# Reading a minibinder interface through its mutations

The target is a recombinase zinc beta ribbon domain-containing protein from Streptomycetaceae, possibly just one domain of it.

Target sequence: MNGSVAPGQGRPGRGWQKVAELGVMVGEGGARSCATCGAGVRAYQYRFHPMGSRQFERCIGFAWCPDCRVYVSALVHVPREQVLVDALADLPAGERERLERSETRLVAYLDRTSRRAGGAGR

Starting binder, 68 residues: QIILRLYGVSPRDARRVVRRFFRRFPDIRRRDVHSINLQRVGDRVFVFARLKDGSLAFSEISLSEVNQ

Co-folded model of the target and the binder:
């Protein structure tokens, strides 16, 4: 999908790059660190099937390394009883939809909001 | 057929965990999968499956549950 006429690098500014696989080391208690640089890997999961659906437990997940600025997306299984926090709950519907249509915009938003110390100091 | 990479998971446990993984993703056929990484931490196995189309599926599976 790199249709640019320039060499294969040279996007201006700092962008997020989707990778085929993010090397993650999983430590005690499930903590995830980037295999490349050791930074804490962040994650976000959201439900997109209705609660009554047989597919409710099939979710979309993102994981990213904030230092390498790479991310992956995946189908993830999240048990029906697990409550997922909706990071987009307070956005206007149009802005929510804009983010949900673009993985790189969504990851950038999630990374920015996680850098503001979670939900307490938005 | 499927490339398995095991980190802290015995081959016997891996077979049971992989079976549970496919049960959780019934739309994913074994022929669609390129590789599966299994990483164990305590009772939990983190399963990362890379499909041949480049997509990824993930599940966290309890060893005590699959060994009942």
């Amino acid at each position: 999908m790199n249709g640019s006429v320039a060499p294969g690098q040279g996007r201006p500014g700092r962008g997020w790059q989707k990778v085929a696989e993010l090397g993650v080391m999983v430590g005690e208690g499930g903590a995830r660190s980037c295999a490349t640089c050791g930074a804490g890997v962040r994650a976000y999961q959201y439900r997109f099937h209705p609660m009554g659906s047989r597919q409710f437990e099939r979710c979309i997940g993102f994981a990213w390394c904030p230092d390498c600025r790479v991310y992956v997306s995946a189908l993830v299984h999240v048990p029906r009883e697990q409550v997922l926090v909706d990071a987009l709950a307070d956005l206007p519907a149009g802005e929510r939809e804009r983010l949900e249509r673009s993985e790189t915009r969504l990851v950038a938003y999630l990374d920015r909001t996680s850098r503001r110390a979670g939900g307490a100091g938005r | 057929q499927i490339i398995l990479r095991l980190y802290g998971v015995s081959p016997r446990d891996a077979r049971r965990v992989v079976r549970r993984f496919f049960r959780r993703f019934p739309d994913i056929r074994r022929r669609d999968v390129h590789s599966i990484n299994l990483q164990r931490v305590g009772d939990r196995v983190f399963v990362f499956a890379r499909l041949k189309d480049g997509s990824l599926a993930f599940s966290e599976i309890s060893l005590s549950e699959v060994n009942q």

Every structure and every judgment about binding here comes from computation, with no experimental measurement behind it.

The site centres on the target strand from V72 to H77, with target A20, E21, V26 and R58 nearby. The binder's fourth strand pairs with it through backbone hydrogen bonds, while its first helix, a following loop and two other strands supply side-chain contacts. Mutations always refer to the binder, and each variant is built on the running best and compared with it.

## D32E and F48L

Neither D32, in a loop, nor F48, in strand 3, touches the target steadily. What happens when the acid grows longer and the ring becomes a leucine?

Result: The pair is predicted to strengthen binding greatly and becomes the running best. Neither new residue makes a steady contact, so the contacts leave the gain unexplained.

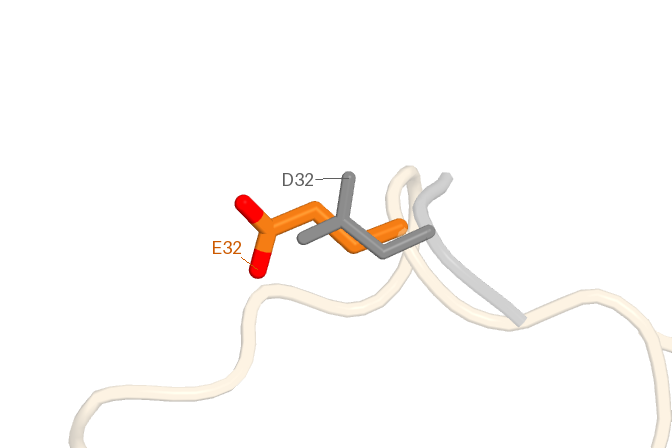
D32E, with no target residue near enough to draw; close-ups show old side chains in gray, new ones in orange and target residues in blue. Only one of the repeated predictions is pictured each time, with dashes for its possible hydrogen bonds; only those that persist from model to model count as bonds in the text.

## F25L and L56W

Loop residue F25 lies against target R58, L75, V76 and H77. L56, in strand 4, rests on target A74 and shares a backbone hydrogen bond with L75. How does shrinking one and enlarging the other fare?

Result: The variant comes out far behind in the prediction, with no reliable binding position. Leucine may cover too little surface, or tryptophan may crowd the paired strands.

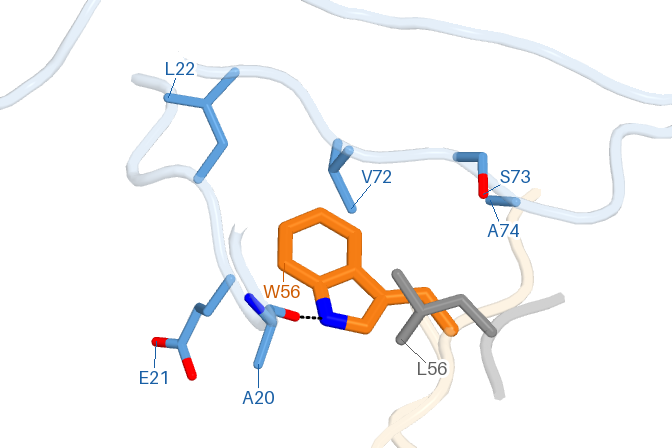
L56W beside target A20, E21, L22, V72, S73 and A74.

## F46M and R50N

In strand 3, F46 grazes target R32, while R50 hydrogen-bonds to the backbone of target A20 and forms a salt bridge with E21. What do methionine and asparagine do here?

Result: They are predicted to weaken binding. M46 still grazes target R32, but N50 has no steady contact. Losing arginine's reach and charge is the likelier cause.

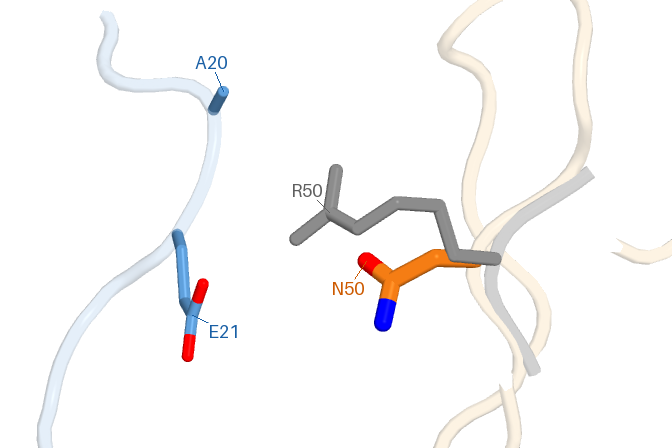
R50N with target A20 and E21.

## R24E and A57V

R24, in helix 1, leans on target H77, and A57, in strand 4, only brushes target A74 and L75. What follows from a charge reversal and a little added bulk?

Result: Predicted binding is essentially unchanged, and the running best stays. E24 still leans on target H77, and V57 packs against L75. Position 24 apparently does not need a positive charge.

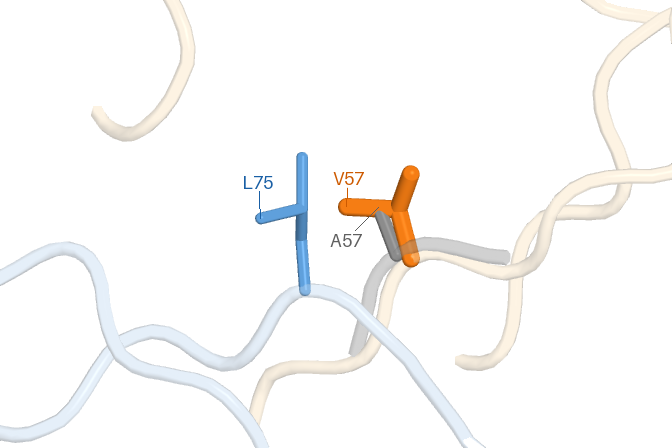
A57V next to target L75.

## D27K and L56G

Loop residue D27 forms a salt bridge with target R58, and L56 covers target A74. How does the complex respond to lysine and glycine?

Result: The mutations are predicted to destabilize it severely, leaving the binder's placement uncertain. Lysine could repel target R58, while glycine removes a packing side chain and may loosen the strand.

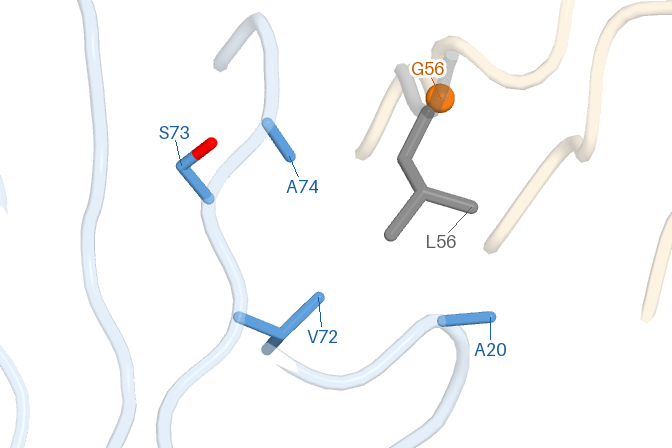
L56G overlaid on the earlier pose, with target A20, V72, S73 and A74.

## Q39M and A57W

Q39, in strand 2, skims target V26, and A57 skims target A74 and L75. What does more hydrophobic surface bring?

Result: Binding is predicted to weaken sharply, and no dependable pose emerges. Position 57 accepted valine, so tryptophan may simply be too large, though M39 could contribute.

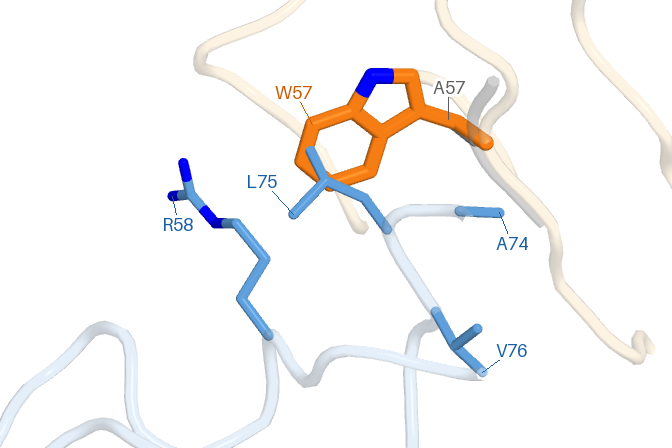
A57W overlaid on the earlier pose, with target R58, A74, L75 and V76.

## F25H and Q39D

F25 covers the patch around target L75 and V76, while Q39 lightly meets target V26. How do a polar ring and an acid compare?

Result: They come out far behind in the prediction, without a convincing pose. Both probably suit these nonpolar neighbours poorly.

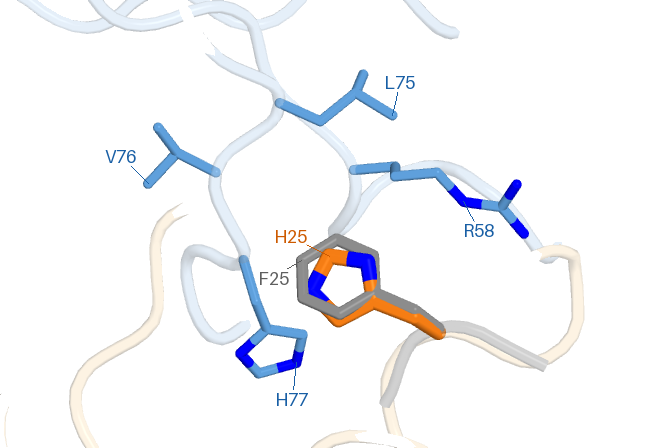
F25H overlaid on the earlier pose, with target R58, L75, V76 and H77.

## F25R and V41N

V41, in strand 2, packs against target V26, and F25 against target R58 and L75 to H77. What if both turn polar?

Result: The complex is predicted to be much less stable, and the binder finds no clear position. Two hydrophobic contacts are probably lost, and R25 may also repel target R58.

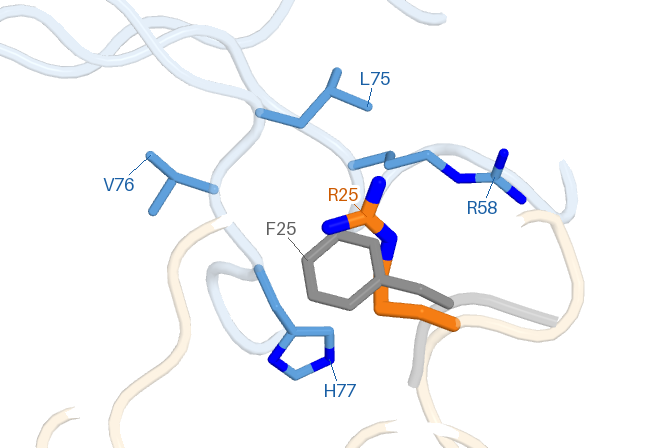
F25R overlaid on the earlier pose, with target R58, L75, V76 and H77.

## R50Q and L56I

R50 engages target A20 and E21, and L56 sits on target A74. What is the effect of a neutral amide and a leucine isomer?

Result: The pair is predicted to weaken binding greatly, and the pose becomes unreliable. Glutamine cannot form the salt bridge, and isoleucine branches closer to the backbone, which may alter the fit.

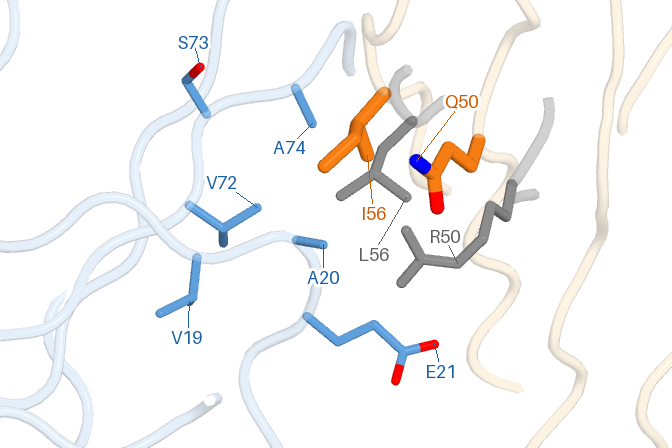
L56I and R50Q with target V19, A20, E21, V72, S73 and A74.

## F25M and F58M

Like F25, strand 4 residue F58 contacts target V76; its backbone also hydrogen-bonds with target L75 and H77. How does methionine serve in place of both rings?

Result: The variant falls far behind in the prediction, with no trustworthy placement. Methionine remains hydrophobic, which suggests that a flat, rigid shape matters at one or both positions.

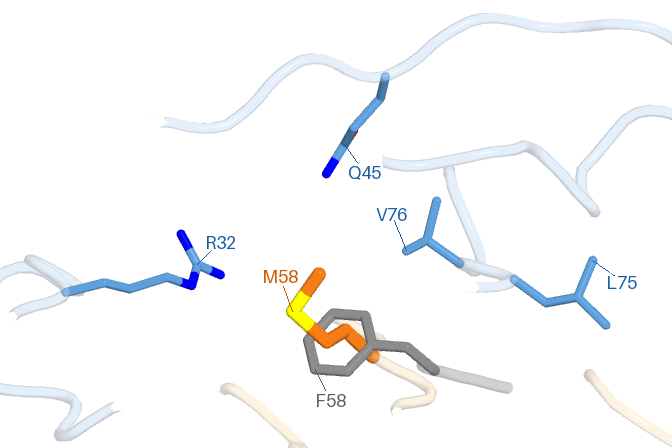
F58M among target R32, Q45, L75 and V76.

## R24L and F25N

R24 and F25 both touch target H77, with F25 extending over R58, L75 and V76. What happens when the first turns nonpolar and the second polar?

Result: The changes are predicted to destabilize the complex heavily, and its arrangement is uncertain. Since position 24 tolerated glutamate, loss of the F25 ring is the stronger suspect.

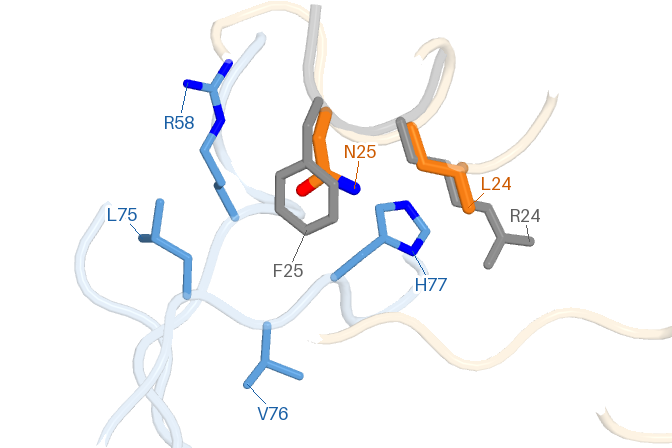
F25N and R24L overlaid on the earlier pose, with target R58, L75, V76 and H77.

## V41A and R50Y

V41 meets target V26, and R50 bonds with target A20 and E21. How do alanine and tyrosine perform?

Result: This variant comes out behind in the prediction. A41 still reaches target V26, and Y50 lies against E21, but the hydrogen bond and salt bridge are gone. Packing seemingly does not replace them.

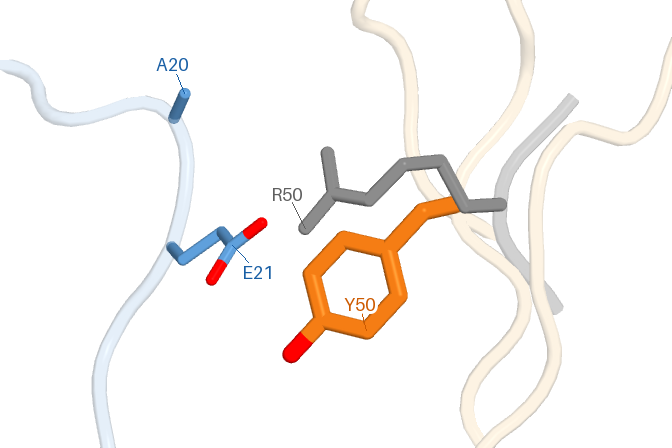
R50Y with target A20 and E21.

## V41Y and L56M

V41 and L56 rest on target V26 and A74, respectively. What comes of an aromatic ring at 41 and a flexible chain at 56?

Result: Binding is predicted to be far weaker. Both new residues keep the same partners, including the backbone bond to target L75, so the contacts do not account for the drop.

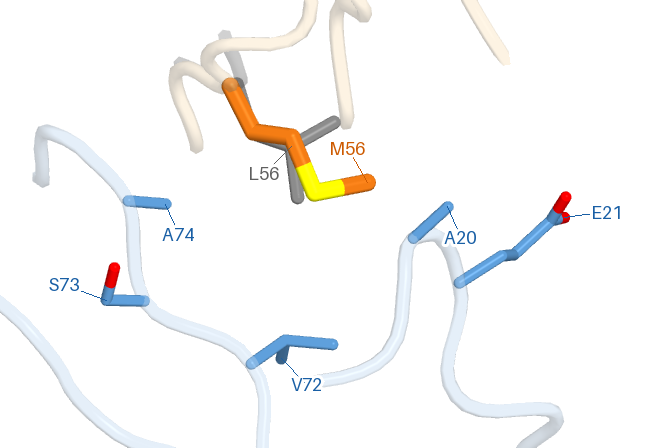
L56M near target A20, E21, V72, S73 and A74.

## R24K and F25H

R24 touches target H77, and F25 spans target R58 and L75 to H77. Where do lysine and histidine lead?

Result: The variant ends up far behind in the prediction and adopts a different pose. H25 now packs against target P79, which K24 just brushes. Histidine probably cannot hold the patch that phenylalanine covered.

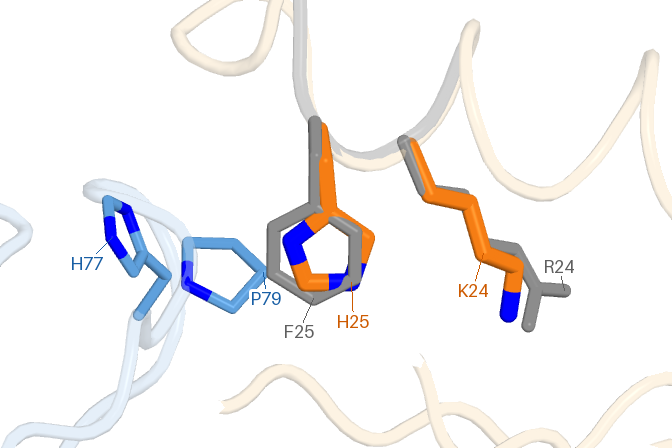
F25H and R24K with target H77 and P79, the old binder overlaid on the new pose.

## R24H and R44E

R24 leans on target H77, whereas R44, in strand 3, has no steady target contact. What does replacing both arginines do?

Result: The pair is predicted to stabilize the complex and becomes the running best. H24 keeps the packing and adds a hydrogen bond to target H77, a plausible source of the gain. E44 makes no steady contact, though it could help indirectly.

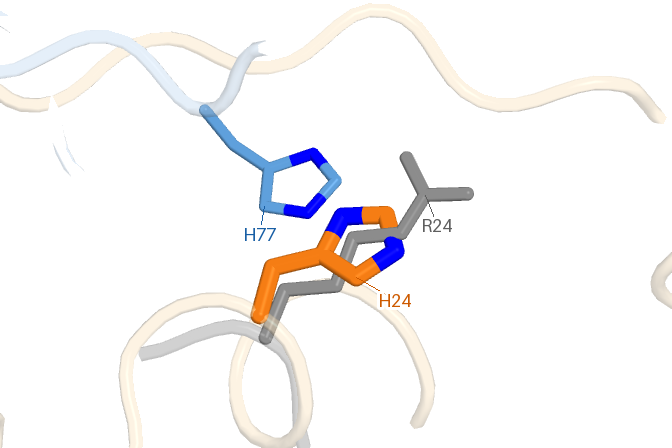
R24H beside target H77.

## F46L and E60A

In the running best, F46 packs against target V26, and E60, in strand 4, has no steady partner. What does trimming both change?

Result: The prediction comes out about level, and neither mutation is kept. L46 only grazes target V26, and A60 makes no steady contact, suggesting that the ring at 46 is dispensable.

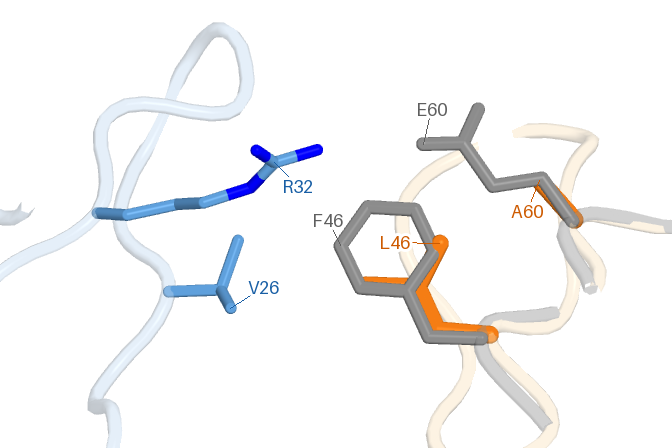
F46L and E60A with target V26 and R32.

## What this target wants from a binder

The overall best carries D32E, F48L, R24H and R44E. It has a confidently modelled interface and is predicted to bind far better than the start.

Final binder: QIILRLYGVSPRDARRVVRRFFRHFPDIRRREVHSINLQRVGDEVFVLARLKDGSLAFSEISLSEVNQ

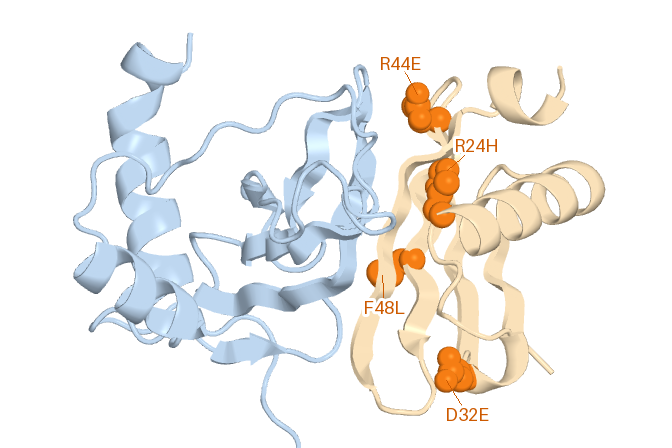
The final complex, with the target pale blue, the binder pale orange and side chains that differ from the start as orange spheres.

Because mutations came in pairs, each position's role is an inference. The predictions favor a strand that pairs with target L75 and H77, with leucine at binder position 56 over target A74 and phenylalanines at 25 and 58 against target V76. Every variant that replaces F25 or L56 falls far behind.

Around that core, they favor an acid at 27 facing target R58, histidine at 24 bonding to target H77, and a compact valine at 41 on target V26, flanked by binder Q39 and F46. Arginine also appears preferable at 50, although its bonds to target A20 and E21 are not among the final model's contacts. E32, E44 and L48 belong to the favored design despite having no steady contact.

The changes to avoid, by these predictions, are polar or flexible substitutes for the rings at 25 and 58, a positive charge facing target R58, and bulky aromatics at 41, 56 or 57.